# Designing a minibinder for a RimI-like acetylase

A tryptophan on a β-strand marks this site on the target, an actinomycete enzyme resembling the ribosomal protein S18 acetylase RimI.

Target sequence: MTADDVLAVSTVRVSGWRAAYAGLVPAGYLDRMSVEADAERRRDSFGGDARVQNLVAELGGEVVGWGVMGPCRDEGCEDDHGEIYALYVAPPVIGAGVGRALMRELVARADAASYPWLSLWVLRDNHRARRFYERAGFHWDGGQLSWHVDGEVVPEVRYRRSLEGSRRFDP

Starting binder: MEMRARRQPDGILVELRDDDGSLAATIRELDDGRLEIRVNFPDGTALTQEIAPRDADPDAERFLQRALRAVRRLAERGPEYLNF

Folding the sequences together gives this model.
């Protein structure tokens, strides 16, 4: 990923949120999301921490997926644990294997960084994403977090996966 | 940012305020001894997390420092880094 990808990444993130979180996140919040505002925040933070890795997936020269991995941000994480910060796929190509390809590369990068564990946060009620992460070898670890938005509570759960002794699958 | 501690009827409340006086975060003791961490964001959203009971860390000063680190981590995480 380069700085020139920021607008395309923000487009994937905003469209991915609206598609995945309809009925889970208040519609008013989703309607107020802005690609331009998201891109501005991402430009301001991009490249600020060399340990944060941004990956893009392209089809036909277009950005259709985005994934982010870096050091674990949670309280009680050891400094040597990794976290997937984001994983989004453009709605038109959901189910085409882009998410699996990004996950495989994120796991490979976490392993190359010598993280013994990789964690992520997922909306509790996003059962499609939870099944995807379970198939990728992640399990709920008891971690919980609540997001308060537009007078509603959107619960999150933490999943984690051991990378020690993990067998890599070659495509 | 200013930190103030107040004893409330429902437990200890610590408030962290930005330089403009807005309430940035709170730490509140729950009835079962856990701490509730709340971080407020400028867009009106918030994150909350509950952390282990005080008796899991017998040093009260280390327990408070752990709670303050949790506030910092939630504030750094922000709502826009939600995984799905």
């Amino acid at each position: 990923m380069t700085a020139d990808d920021v607008l395309a990444v923000s487009t994937v993130r905003v469209s991915g949120w609206r598609a995945a979180y309809a009925g889970l996140v208040p519609a008013g919040y989703l309607d107020r999301m802005s690609v331009e505002a998201d891109a501005e925040r991402r430009r301001d933070s991009f490249g600020g921490d060399a340990r944060v890795q941004n990956l893009v997936a392209e089809l036909g020269g277009e950005v259709v997926g985005w994934g982010v991995m870096g050091p674990c941000r949670d309280e009680g994480c050891e400094d040597d644990h990794g976290e997937i910060y984001a994983l989004y796929v453009a709605p038109p190509v959901i189910g085409a294997g882009v998410g699996r390809a990004l996950m495989r590369e994120l796991v490979a990068r976490a392993d190359a960084a010598s993280y013994p564990w990789l964690s992520l946060w997922v909306l509790r009620d996003n059962h499609r994403a939870r099944r995807f992460y379970e198939r990728a070898g992640f399990h709920w670890d008891g971690g919980q977090l609540s997001w308060h938005v537009d007078g509603e509570v959107v619960p999150e759960v933490r999943y984690r996966r051991s990378l020690e002794g993990s067998r890599r699958f070659d495509p | 940012m200013e930190m103030r501690a107040r004893r409330q009827p429902d437990g200890i409340l610590v408030e962290l305020r930005d330089d403009d006086g807005s309430l940035a975060a709170t730490i509140r003791e729950l009835d079962d001894g856990r701490l509730e961490i709340r971080v407020n964001f400028p867009d009106g959203t918030a994150l909350t997390q509950e952390i282990a009971p005080r008796d899991a860390d017998p040093d009260a000063e280390r327990f408070l420092q752990r709670a303050l680190r949790a506030v910092r981590r939630l504030a750094e995480r922000g709502p826009e880094y939600l995984n799905f």

The binder pairs a strand with the target's Ser146 and His148, beside that tryptophan, Trp147. A helix and the C-terminal tail also make contact. All structures and outcomes here are model predictions, untested by experiment.

The baseline is the best design so far. Substituted residues are always the binder's, and the partners they touch are the target's.

## The helix and tail

Should I expect Arg73 to Val, Arg77 to Asp and Phe84 to Met to boost binding?

Prediction: No, expect a large decline. Val73 still touches the target's Arg73, and Asp77 forms a salt bridge with it, but position 77 loses Trp121, Leu145 and Glu156. The pose shifts, with Met84 leaving Leu87 and Tyr88 for Val89, Phe132 and Tyr133.

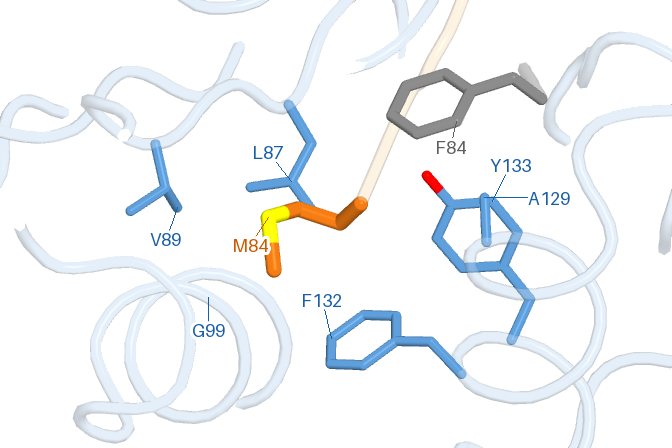
Phe84 to Met, with the old side chain overlaid in gray, the new in orange, and target residues including Leu87, Val89 and Phe132 in blue. Throughout, dashed lines are the polar contacts of just the one model drawn; the text counts only contacts that most of the models share.

Is Thr48 to Ser with Leu82 to Arg better, worse or equivalent?

Prediction: About equivalent, so the baseline stays. Ser48 keeps threonine's hydrogen bonds. Arg82 gains a salt bridge to Glu156 while the binder's Arg77 loses one, perhaps an even exchange.

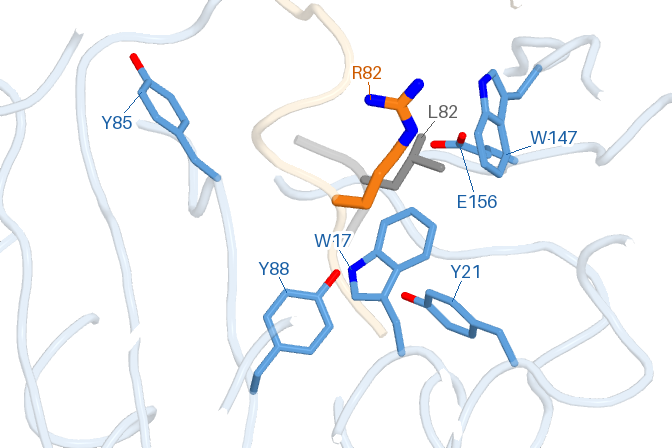
Leu82 to Arg near target Trp17, Trp147 and Glu156.

## The paired strand and tail

What would you expect from Ala46 to Ser with Thr48 to Ser?

Prediction: Probably stronger binding, and this design becomes the baseline. Both serines preserve the backbone pairing, and the binder's Arg38 now rests against His148. Small polar side chains may suit this strand face, though the contacts hardly explain the gain.

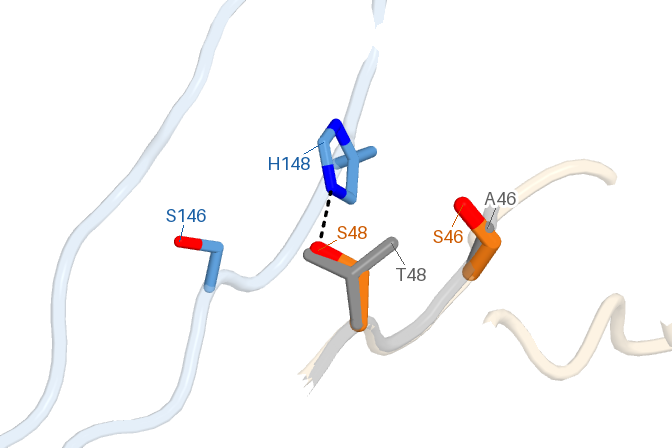
Ala46 to Ser and Thr48 to Ser opposite target Ser146 and His148.

Up, down or flat: binding after Pro79 to Arg and Leu82 to Arg?

Prediction: Down. Pro79 only grazed Trp147, and Arg79 finds no steady partner. Arg82 reaches Trp147 and Glu156, again displacing the binder's Arg77. Since Arg82 was tolerated earlier, losing proline's rigidity may be the cost.

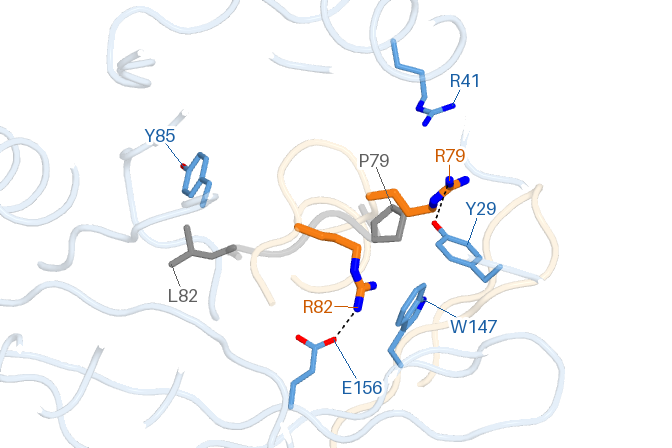
Pro79 to Arg and Leu82 to Arg, overlaid near target Trp147 and Glu156.

Does combining Ser46 to His, Gln49 to Tyr and Asn83 to Met tighten or loosen binding?

Prediction: It loosens greatly. His46 packs against His148, and Met83 trades Tyr88 for Tyr21, Ile84 and Ala86. Tyr49 loses glutamine's hydrogen bond to the Gln144 backbone, and the binder's Arg69 loses its salt bridge to Glu75. These polar losses may outweigh the added packing.

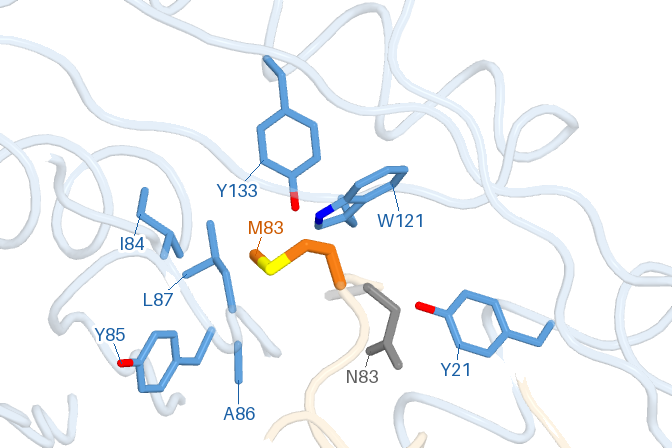
Asn83 to Met among target Tyr21, Ile84 and Ala86.

## The tail and its charged surroundings

Should I expect a boost from Thr45 to Leu, Glu80 to Tyr and Leu82 to Phe?

Prediction: No, expect a decline. Leu45 adds Tyr29, and Phe82 settles against Trp17 and Trp147. Uncharged Tyr80, however, gives up the salt bridge to Arg41, plausibly a poor trade in an arginine-rich patch.

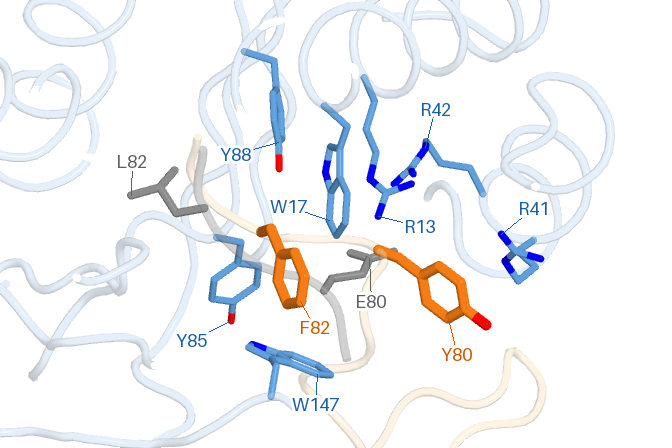
Glu80 to Tyr and Leu82 to Phe near target Arg41, Trp17 and Trp147.

Is the design with Asp43 to Glu, Arg77 to Gln and Glu80 to Asp better, worse or equivalent?

Prediction: A worse binder. Glu43 loses a faint touch on Tyr29, and Gln77 loses Trp121 and the Glu156 salt bridge. Asp80 pairs with Arg13 and Arg41 but sits near the like-charged Asp38.

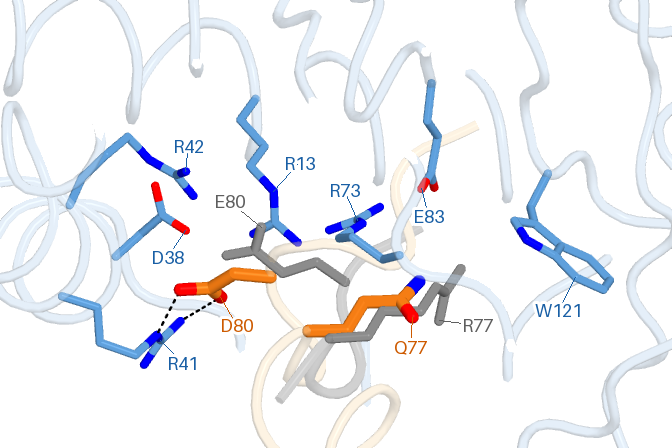
Arg77 to Gln and Glu80 to Asp near target Arg13, Arg41 and Arg73.

What would you expect from Ser46 to Asp, Leu47 to Met and Tyr81 to Asp?

Prediction: Likely weaker binding. Asp46 packs against His148, Met47 adds Leu145, and Asp81 pairs with the target's Arg73. Yet the binder's Gln49 and Arg69 lose their bonds to Gln144 and Glu75, which may matter more.

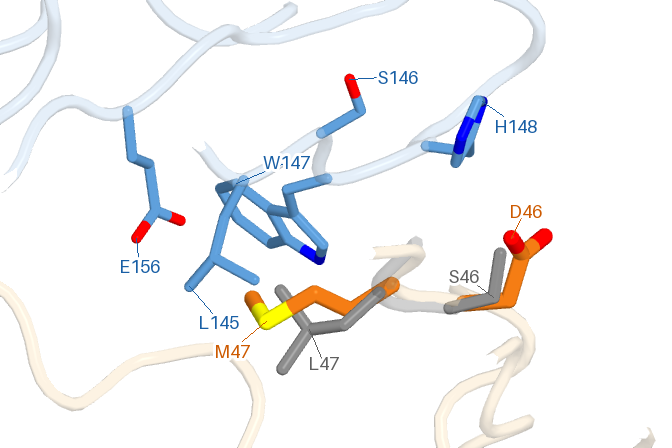
Ser46 to Asp and Leu47 to Met along target Leu145, Trp147 and His148.

Up, down or flat: binding after Ser46 to Lys, Arg77 to Tyr and Glu80 to Asp?

Prediction: Sharply down. Lys46 keeps the strand pairing and Asp80 keeps Arg41, but Tyr77 loses Trp121 and Glu156. The links to Gln144 and Glu75 vanish too, so no single cause stands out.

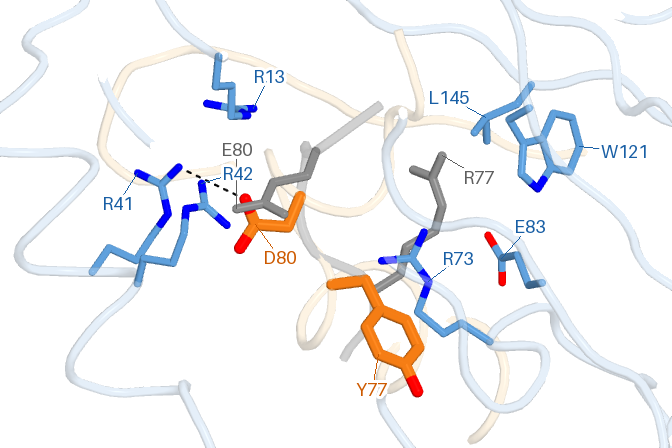
Arg77 to Tyr and Glu80 to Asp near target Arg41, Arg73 and Trp121.

Do Tyr81 to Ile and Leu82 to Tyr tighten or loosen binding?

Prediction: Neither, and the baseline stays. Both old residues made only glancing contact. Ile81 now meets Trp17, Trp147 and Glu156, while Tyr82 lies against Tyr85 and Ala86. Why this extra packing brings no gain is unclear.

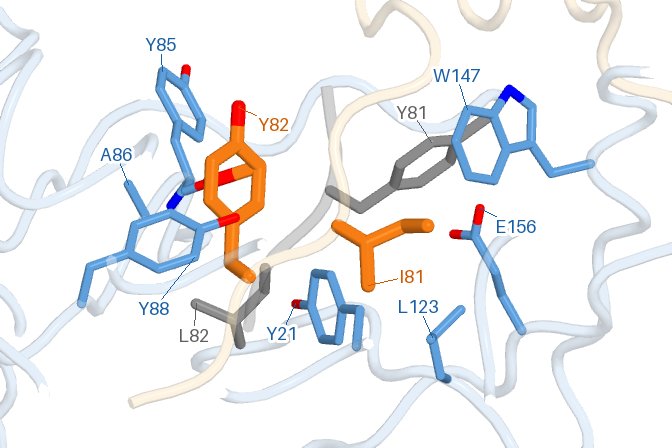
Tyr81 to Ile and Leu82 to Tyr near target Tyr85, Ala86 and Trp147.

## Around the target's Trp147

Should I expect Leu47 to Pro and Arg69 to Tyr to boost binding?

Prediction: No, expect a steep decline, with no reliable bound structure. Leu47 lay against Trp147, and Arg69 paired with Glu75. Proline probably distorts the strand, and tyrosine cannot form that salt bridge.

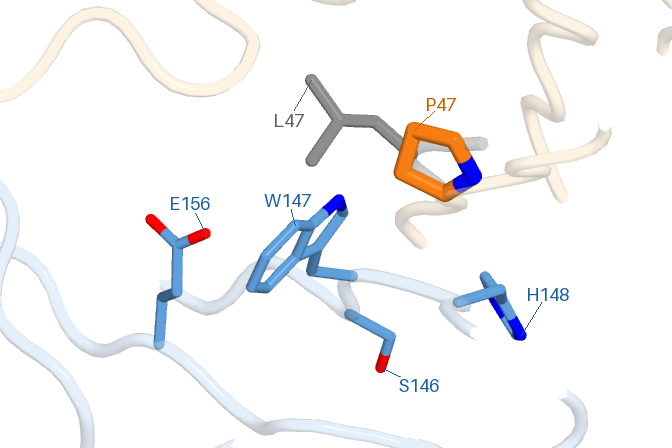
Leu47 to Pro, laid onto the earlier pose beside target Ser146, Trp147 and His148.

Is the design with Ser46 to Asp, Leu47 to Ile and Phe84 to Tyr better, worse or equivalent?

Prediction: A much worse binder. Asp46 and Ile47 add packing along the strand, but the Glu75 salt bridge disappears. Tyr84 leaves Leu87, Phe132 and Tyr133 for neighbors including Tyr88 and Arg128, perhaps because its hydroxyl fits that hydrophobic spot poorly.

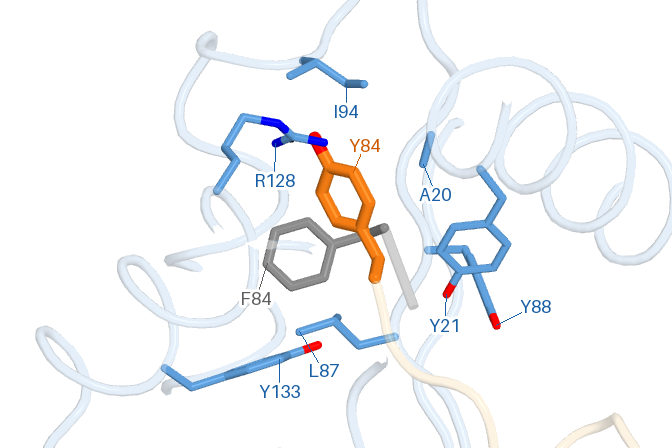
Phe84 to Tyr among target Leu87, Tyr88, Arg128 and Tyr133.

What would you expect from Leu47 to Lys with Arg66 to Phe?

Prediction: Weaker binding, most likely. Lys47 keeps Trp147 and takes over Glu156 from the binder's Arg77. Phe66 still touches Glu75 but no longer complements its charge. Either change could be responsible.

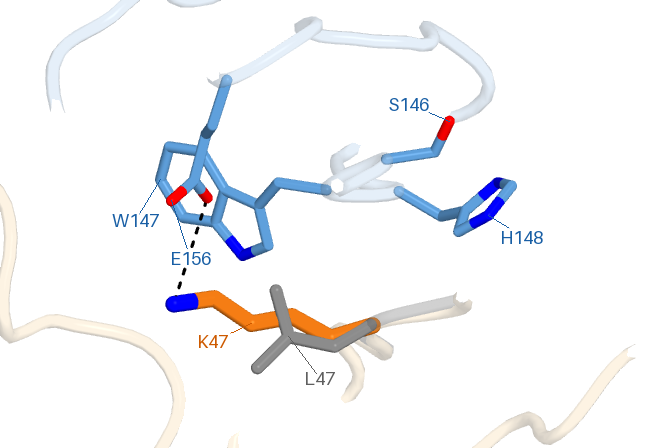
Leu47 to Lys beside target Trp147 and Glu156.

Up, down or flat: binding after Tyr81 to Arg, Leu82 to Phe and Asn83 to Ala?

Prediction: Up, making this the baseline. Replacing a tyrosine that barely reached Tyr85, Arg81 packs against Trp17 and Trp147 and pairs with Glu156, while the binder's Arg77 turns to Asp74 and Glu83. Phe82 nestles against Trp66, Tyr85 and Ala86. Where Asn83 packed against Tyr88, Ala83 hydrogen-bonds through its backbone to Tyr21 and Tyr88. Arginine plausibly suits aromatic rings beside an acid, but the three substitutions share the credit.

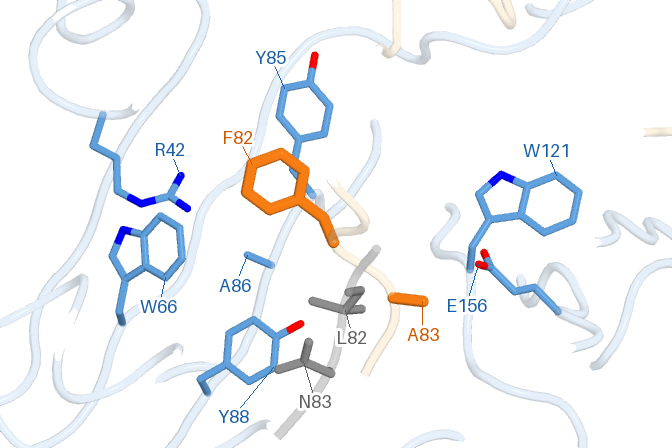
Leu82 to Phe and Asn83 to Ala, overlaid near target Trp66, Tyr85 and Tyr88.

Do Leu16 to Val and Gln49 to Lys tighten or loosen binding?

Prediction: They loosen it. Position 16 has no steady target contact either way. Lys49 keeps Leu145 but loses the Gln144 hydrogen bond, as tyrosine did, and the tail sheds packing against Trp17, Tyr85 and Ala86.

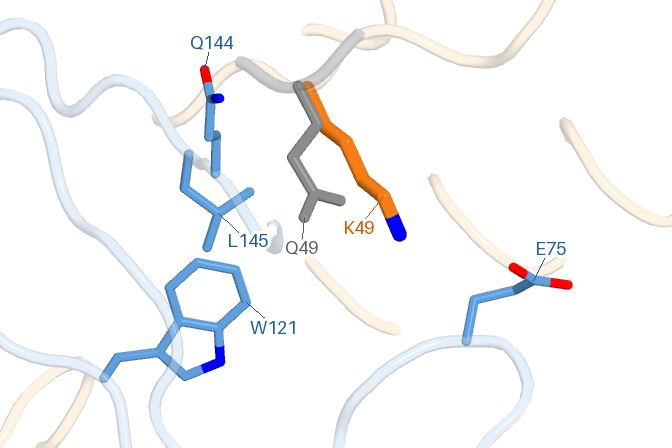
Gln49 to Lys near target Gln144 and Leu145.

## What this target wants

The best design, predicted to bind better than the start, carries Ser46, Ser48, Arg81, Phe82 and Ala83.

Final binder: MEMRARRQPDGILVELRDDDGSLAATIRELDDGRLEIRVNFPDGTSLSQEIAPRDADPDAERFLQRALRAVRRLAERGPERFAF

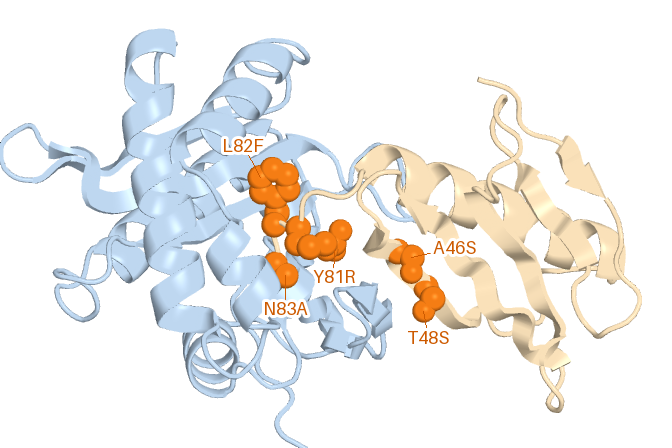
The final complex, with the target pale blue, the binder pale orange and the changed side chains as orange spheres.

On the binder's strand, the predictions favor small serines at 46 and 48, Leu47 against the target's Leu145 and Trp147, and Gln49 bonded to its Gln144 backbone. On the helix, they favor Arg69 and Arg77 facing the target's acids. In the tail, they favor Glu80 near the target's arginines, Arg81 between its tryptophans and Glu156, aromatic Phe82, compact Ala83, and Phe84 against its Leu87 and Tyr133.

They disfavor proline in the paired strand, larger or charged residues at 46, and replacing Leu47, Gln49, Arg77, Glu80 or Phe84. Because substitutions always came in groups, these individual preferences remain inferences.